The starting design is a 118-residue nanobody (VHH) that adopts no well-defined position on its target, a DUF6894 domain-containing protein from the Rhizobium/Agrobacterium group. Nothing here is measured: the structures and all effects on binding are computed.

Target sequence: MAIYFFHLRDGETFEEDTVGVELEDVDSARTEAIVAAREMLAEQITLGAPIGNPIFEVCEGDHVVIFKLVFRDILHS

Starting nanobody sequence: EVQLVESGGGLVQPGGSLRLSCTASGMRTNIRSMGWYRQAPGNQRELAATISYNGYTYYADSVKGRFTISRDKNTVYLQMNSLKPEDTAVYYCHLRGFFRSAGEPHYWGQGTQVTVSS

A model of the two together, with the target as the first chain:
């Protein structure tokens, strides 16, 4: 179990996750990021809204990014 | 726990204006979107306006051109102009978080009454 922080970058904007989510491991954090990104993309498409180019920068603990998830990559799998 | 504190509702004459505000505190998740839903007596709750993580705004057809949504950090506003009797409803602040595993991803305010009548 560890706390994972899911920061959101979209171009020049950056939204810090100051709360975090307690998850079992890095694989669980990756799954959470994929599911959330898929749902966010689906909502924008349904509304006919632009999706931008958002990226999750996922940290374990304070400042070290352990992986990034590029939202648009989910569309190619 | 996330708390949504709403203000700005009330009674107004047709053609009038109101400004709703809602501030989120106790954040347990990132804000995916914030917005306003409304529910008139006997109707289902419907989306009036929302603002997404990337600043995109969406409006229901019934309020386009009259309502303006904006967000400053944890506070969302709804400027309502040219109000009509059909706008009479309880307006609910809504916040959507990113993650299911952080608990329920949707948060609601207590609702604020907007009444448009002569």

Residues are numbered sequentially along each chain, not by an antibody scheme. All mutations are in the binder, and each variant is built on and compared with the reference, the best design up to that point.

Y53K+N54H, in CDR2, is predicted to diminish binding. An aromatic ring becomes a flexible cation, and the adjacent amide becomes an imidazole. Neither design can be placed reliably on the target, so contacts cannot explain the decline. The starting design remains the reference.

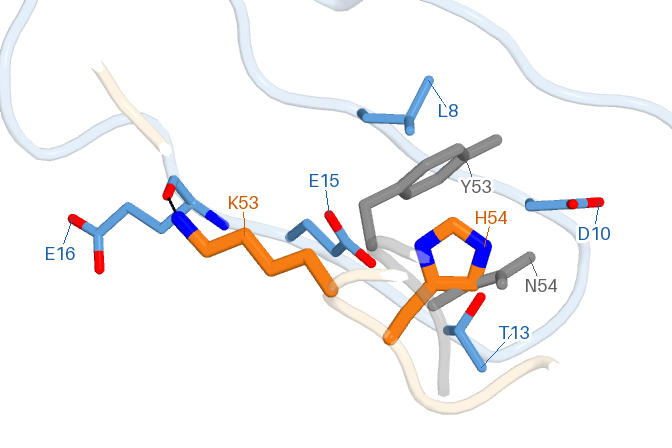
Y53K+N54H near target Leu8, Asp10 and Glu15, with the old binder laid onto the new pose; old side chains are gray, new ones orange and target residues blue. Only one of the repeated predictions is pictured each time, with dashes for its possible hydrogen bonds; the discussion ignores those that don't recur across predictions.

R32F, in CDR1, is predicted to boost binding. The nanobody now takes up a defined pose, with its Phe32 resting against Met40, Glu43 and Gln44 on a target helix. A flat, nonpolar ring plausibly covers the methionine and the aliphatic stems of its neighbours better than arginine does. This variant becomes the reference.

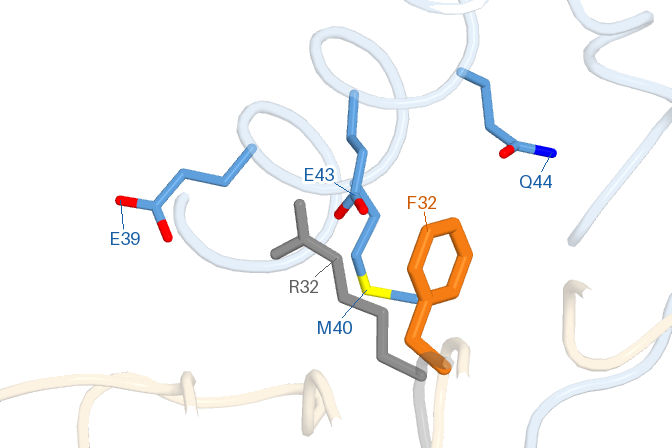
R32F beside target Glu39, Met40, Glu43 and Gln44.

With F32M+S33K, both in CDR1, computed binding goes down. Binder Met32 lies against target Glu39 and Met40, giving up the ring's contacts with Glu43 and Gln44. Binder Lys33 forms a salt bridge with target Glu43, which the serine only grazes, and binder Tyr53 gains target Met40 and Pro54. These additions may not make up for the ring, though the two effects cannot be separated. The pair is discarded.

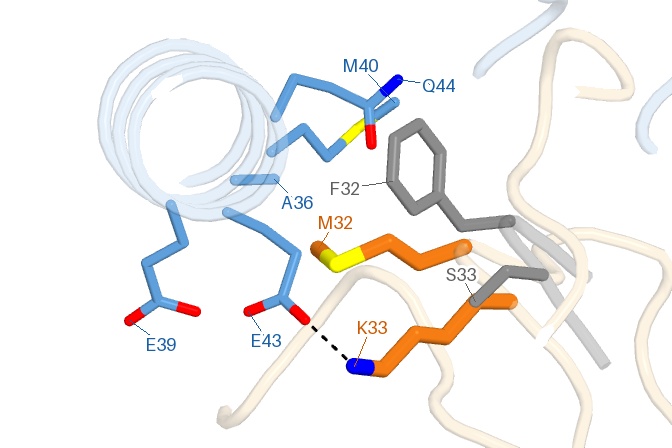
F32M+S33K with target Glu39, Met40, Glu43 and Gln44.

F32I+S52K, spanning CDR1 and CDR2, is expected to hurt. Binder Ile32 retains only target Met40, while Lys52 exchanges the serine's hydrogen bond to target Gln44 for a salt bridge with Glu43. Binder Phe98 also loses target Met40 and gains Phe6. Again, a new charge pair appears insufficient to offset what is lost, and the reference stands.

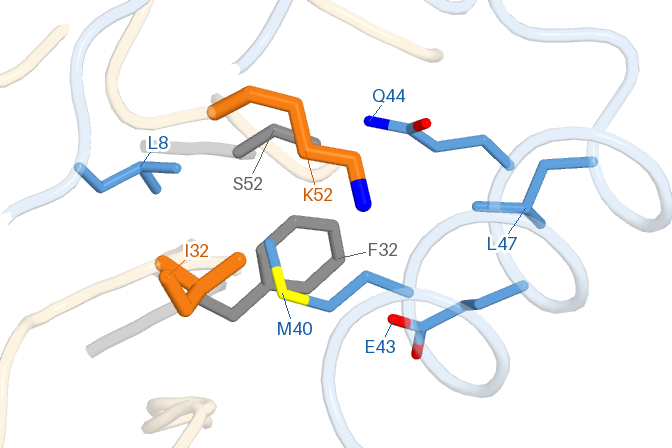
F32I+S52K near target Met40, Glu43, Gln44 and Leu47.

For N54S+F98L, in CDR2 and CDR3, computed binding falls. The shorter Ser54 loses the asparagine's hydrogen bond to target Asp10, and binder Tyr53 lets go of Asp10 too. Leu98 keeps the phenylalanine's contacts with target Met40 and Phe56 but misses Leu8. Binder Ser101 gains hydrogen bonds to target Glu32, apparently too little compensation. Neither mutation is kept.

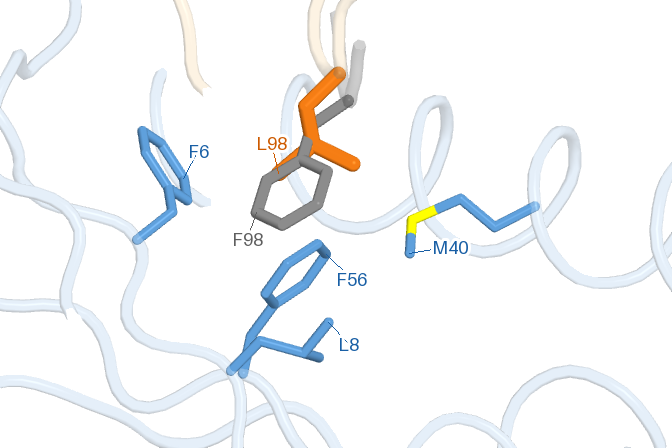
F98L among target Phe6, Leu8, Met40 and Phe56.

F32L alone is predicted to diminish binding. Leucine at this CDR1 position reaches target Met40 but not Glu43 or Gln44, and binder Asn54 loses its hydrogen bond to target Asp10. This suggests that hydrophobicity is not enough in this pose and that the ring's breadth matters. The reference keeps Phe32.

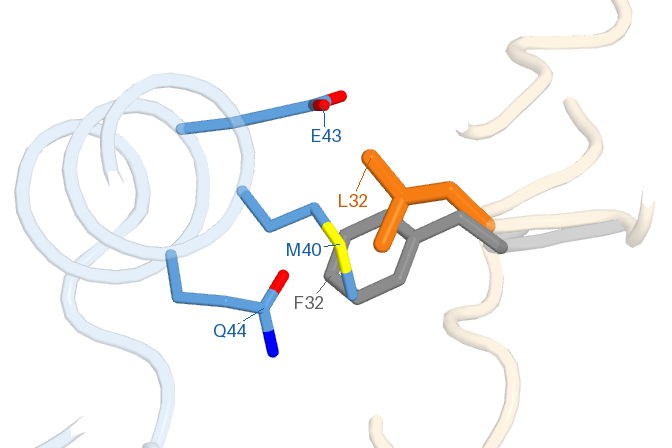
F32L beside target Met40, Glu43 and Gln44.

T29N+F99S leaves computed binding about the same. In CDR1, Thr29 only brushes target Val19, whereas Asn29 sits against Glu16. In CDR3, Phe99 nestles among target Phe6, Val21, Glu32 and Ala36, whereas Ser99 merely skims the last three. The new CDR1 contact may offset the lost ring, but the contacts do not settle this. The pair is not carried forward.

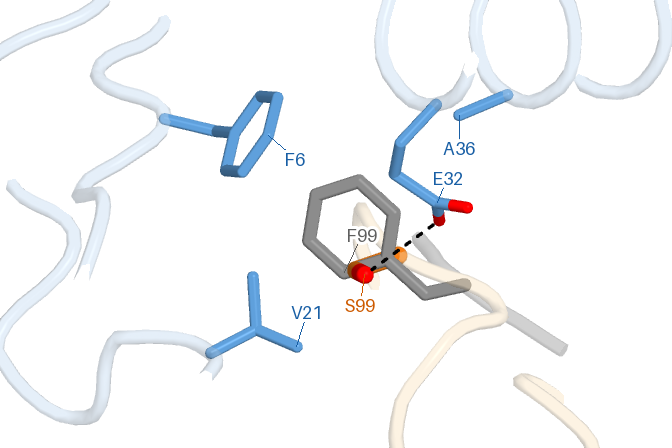
F99S with target Phe6, Val21, Glu32 and Ala36.

Y53K+Y58D, both in CDR2, is expected to hurt severely. In the reference, Tyr53 lies against target Leu8, Asp10 and Glu15 and hydrogen-bonds to Asp10, while Tyr58 covers target Leu47. The variant has no reliable pose at all. Putting charges where rings meet leucines is a likely cause, though neither mutation can be blamed alone. Both are dropped.

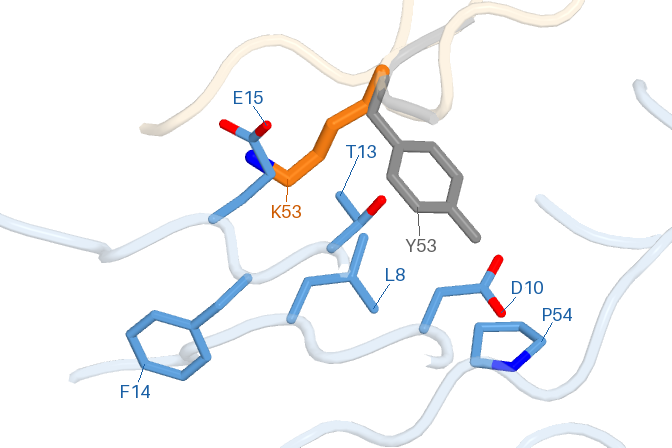
Y53K near target Leu8, Asp10 and Glu15, with the variant laid onto the earlier design's pose.

S33A, in CDR1, is predicted to make little difference. The serine makes only glancing contact with target Glu43, and alanine has no persistent partner. Binder Arg96 takes over from Phe32 in lying against that glutamate. The hydroxyl seems to contribute little in this pose, and the reference is unchanged.

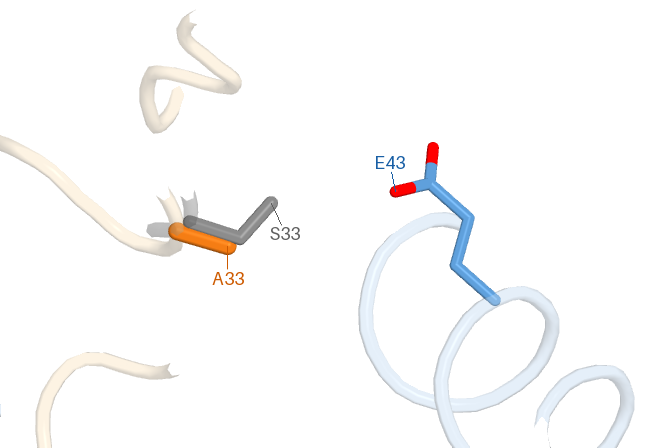
S33A beside target Glu43.

With Y56S+F98V, computed binding holds roughly level. In CDR2, the tyrosine's contact with target Ala49 and Pro50 dwindles to a light touch. In CDR3, Val98 meets target Ala36 and Met40, where phenylalanine meets Leu8, Met40 and Phe56. Binder Phe32 leaves the helix, but Ile31 and Tyr53 move onto target Met40, and the binder's Arg100 gains a backbone hydrogen bond to target Glu32. This rearrangement may balance the smaller side chains. Neither mutation is retained.

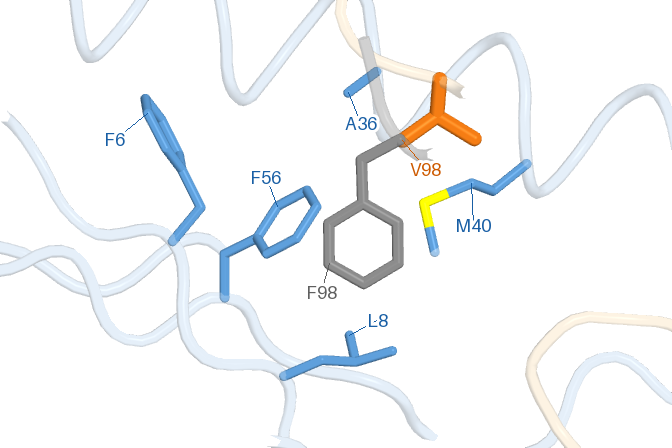
F98V among target Leu8, Ala36, Met40 and Phe56.

F32K+Y58R, in CDR1 and CDR2, is predicted to diminish binding. Binder Lys32 keeps target Met40 and forms a salt bridge with Glu43, and Arg58 still contacts target Leu47. Binder Tyr53 and Asn54, however, abandon target Asp10 for other partners. Although the target is acidic, cations seem poor substitutes for rings over its methionine and leucine. The reference stays.

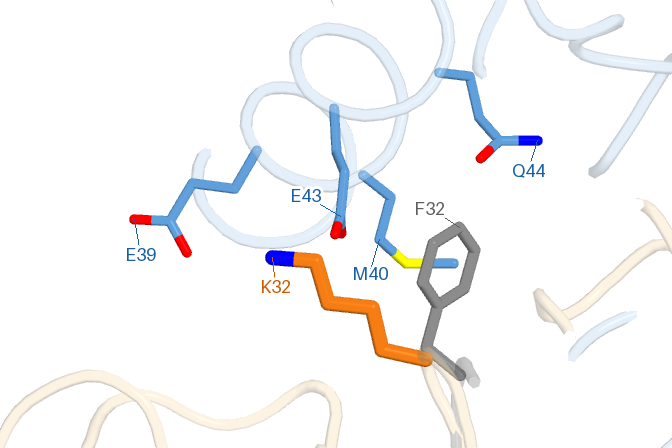
F32K with target Glu39, Met40, Glu43 and Gln44.

R28K+N54D is expected to hurt. At CDR1 position 28, arginine and lysine alike just graze target Val19. In CDR2, Asp54 loses the asparagine's hydrogen bond to target Asp10, plausibly because the carboxylates repel. Binder Ser52 also loses its bond to target Gln44, and Tyr53 no longer rests against target Asp10. The contacts hint at N54D without isolating it, and the pair is set aside.

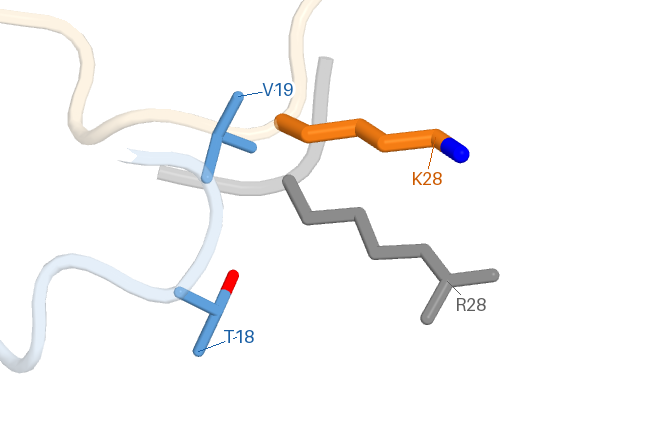
R28K near target Thr18 and Val19.

With F32I alone, computed binding goes down. Binder Ile32 touches target Glu39, Met40 and Glu43 but not Gln44. Binder Tyr53 and Asn54 release target Asp10, turning to Met40 and Gln44 respectively. As with leucine, an aliphatic side chain in CDR1 appears to unsettle the hydrogen bonds of CDR2. Phenylalanine is retained.

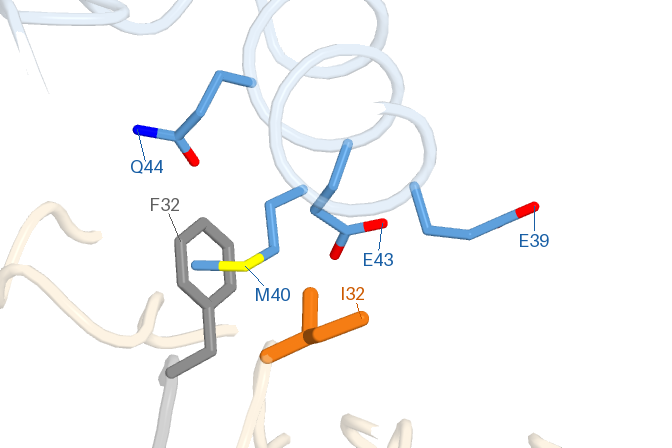
F32I beside target Glu39, Met40, Glu43 and Gln44.

R100I+A102L, in CDR3, is predicted to boost binding greatly. Binder Arg100 forms a salt bridge with target Glu39, whereas Ile100 rests on target Val35. Leu102 reaches target Val21, where alanine has no lasting contact. The pose shifts: binder Phe32 leaves target Met40, Glu43 and Gln44, while binder Ile31 and Tyr53 take over the methionine and Tyr53 also meets the glutamine. Covering the two valines plausibly outweighs the lost salt bridge, although the credit belongs to the pair. Both mutations join R32F in the new reference.

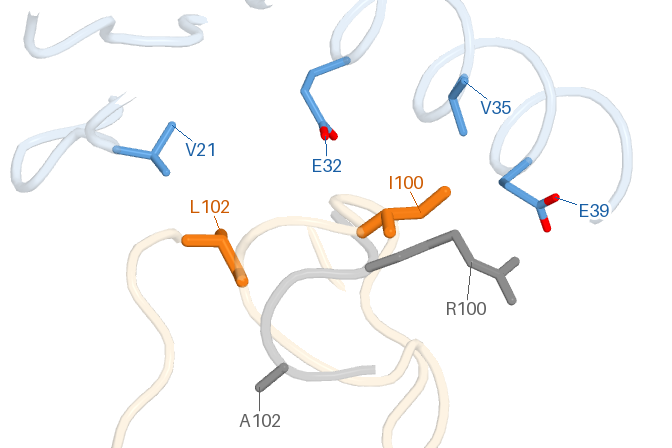
R100I+A102L with target Val21, Glu32, Val35 and Glu39.

For Y53V+F98W, in CDR2 and CDR3, computed binding drops sharply. Binder Tyr53 spans target Leu8, Met40 and Gln44, but Val53 touches only Glu15. Binder Trp98 keeps target Ala36 and Met40 while trading Glu39 and Glu43 for Phe6 and Phe56. The pose moves, returning binder Phe32 to the helix but parting Ile31, Thr50 and Ser52 from target Met40, Leu47 and Gln44, respectively. Shrinking one central residue while enlarging another probably spoils the fit. Neither is kept.

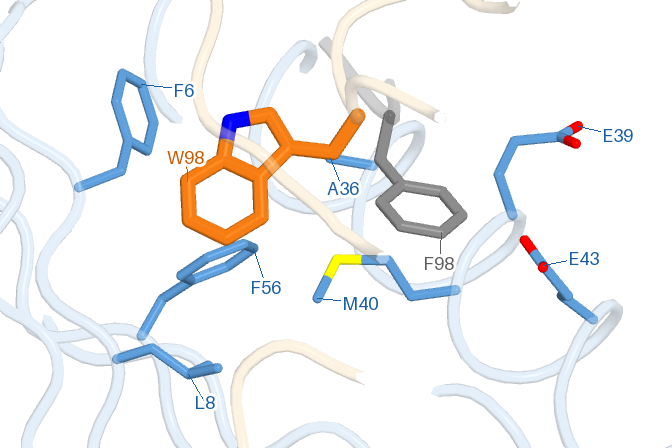
F98W among target Phe6, Ala36, Glu39, Met40, Glu43 and Phe56.

Y58F+G97L is expected to help. In CDR2, Phe58 lies against target Leu47 just as tyrosine does, and in CDR3 neither Gly97 nor Leu97 engages the target consistently. The contacts therefore do not explain the gain. Removing a hydroxyl beside a leucine, or restraining the loop by replacing glycine, might contribute. Both mutations are carried forward.

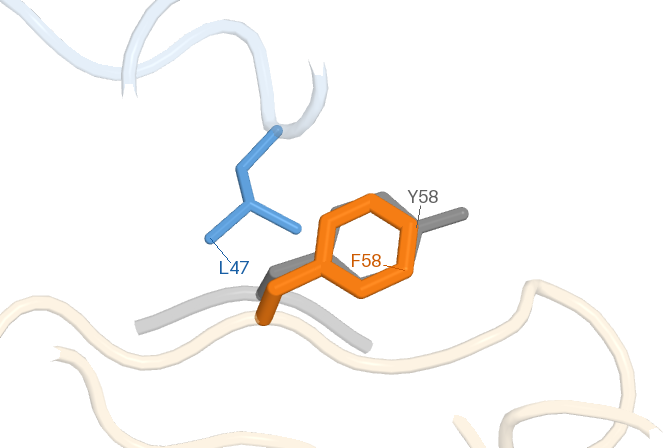
Y58F beside target Leu47.

The best design overall is R32F+Y58F+G97L+R100I+A102L, which has a confidently modelled interface and is predicted to bind far better than the starting nanobody.

Final sequence: EVQLVESGGGLVQPGGSLRLSCTASGMRTNIFSMGWYRQAPGNQRELAATISYNGYTFYADSVKGRFTISRDKNTVYLQMNSLKPEDTAVYYCHLRLFFISLGEPHYWGQGTQVTVSS

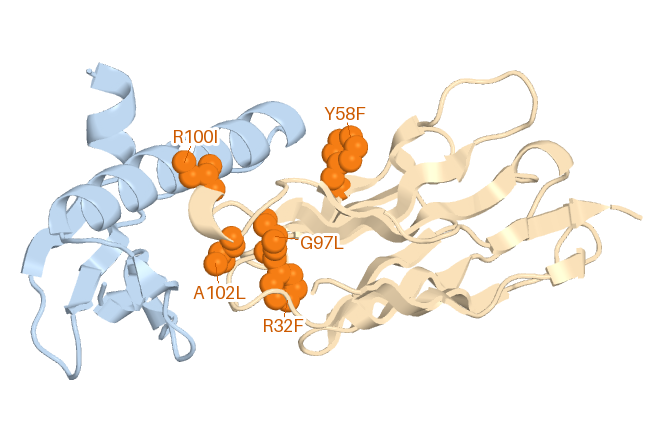
The final complex, with the target pale blue, the binder pale orange and side chains that differ from the start as orange spheres.

The predictions favor a binder that covers this target's nonpolar surface with aromatic and aliphatic side chains. At the centre, binder Ile31, Tyr53 and Phe98 surround target Met40, while binder Phe99 lies among target Phe6, Val21, Ala36 and Phe56. Aliphatic residues at binder positions 100 and 102 extend the cover to target Val35 and Val21, and binder Thr50, Tyr56 and Phe58 gather around target Leu47. Not every ring is shown to be essential, since those at 56, 98 and 99 can be lost in some paired variants of the earlier pose at little predicted cost. Phenylalanine is the favored residue tried at binder position 32, although it makes no steady contact in the final pose.

Polar groups serve the helix's acidic and amide side chains. Binder Arg96 forms salt bridges with target Glu39 and Glu43, binder Ser33 and Ser52 hydrogen-bond to target Glu43, with Ser52 also reaching target Gln44, and binder Ser101 bonds to target Glu32. The predictions disfavor aliphatic replacements at binder position 32, and combinations that put charges in place of the rings at 32, 53 or 58, place an acid beside target Asp10, or shrink 53 while enlarging 98. Added lysines bring no predicted gain in any variant tried, even when they form a salt bridge with target Glu43.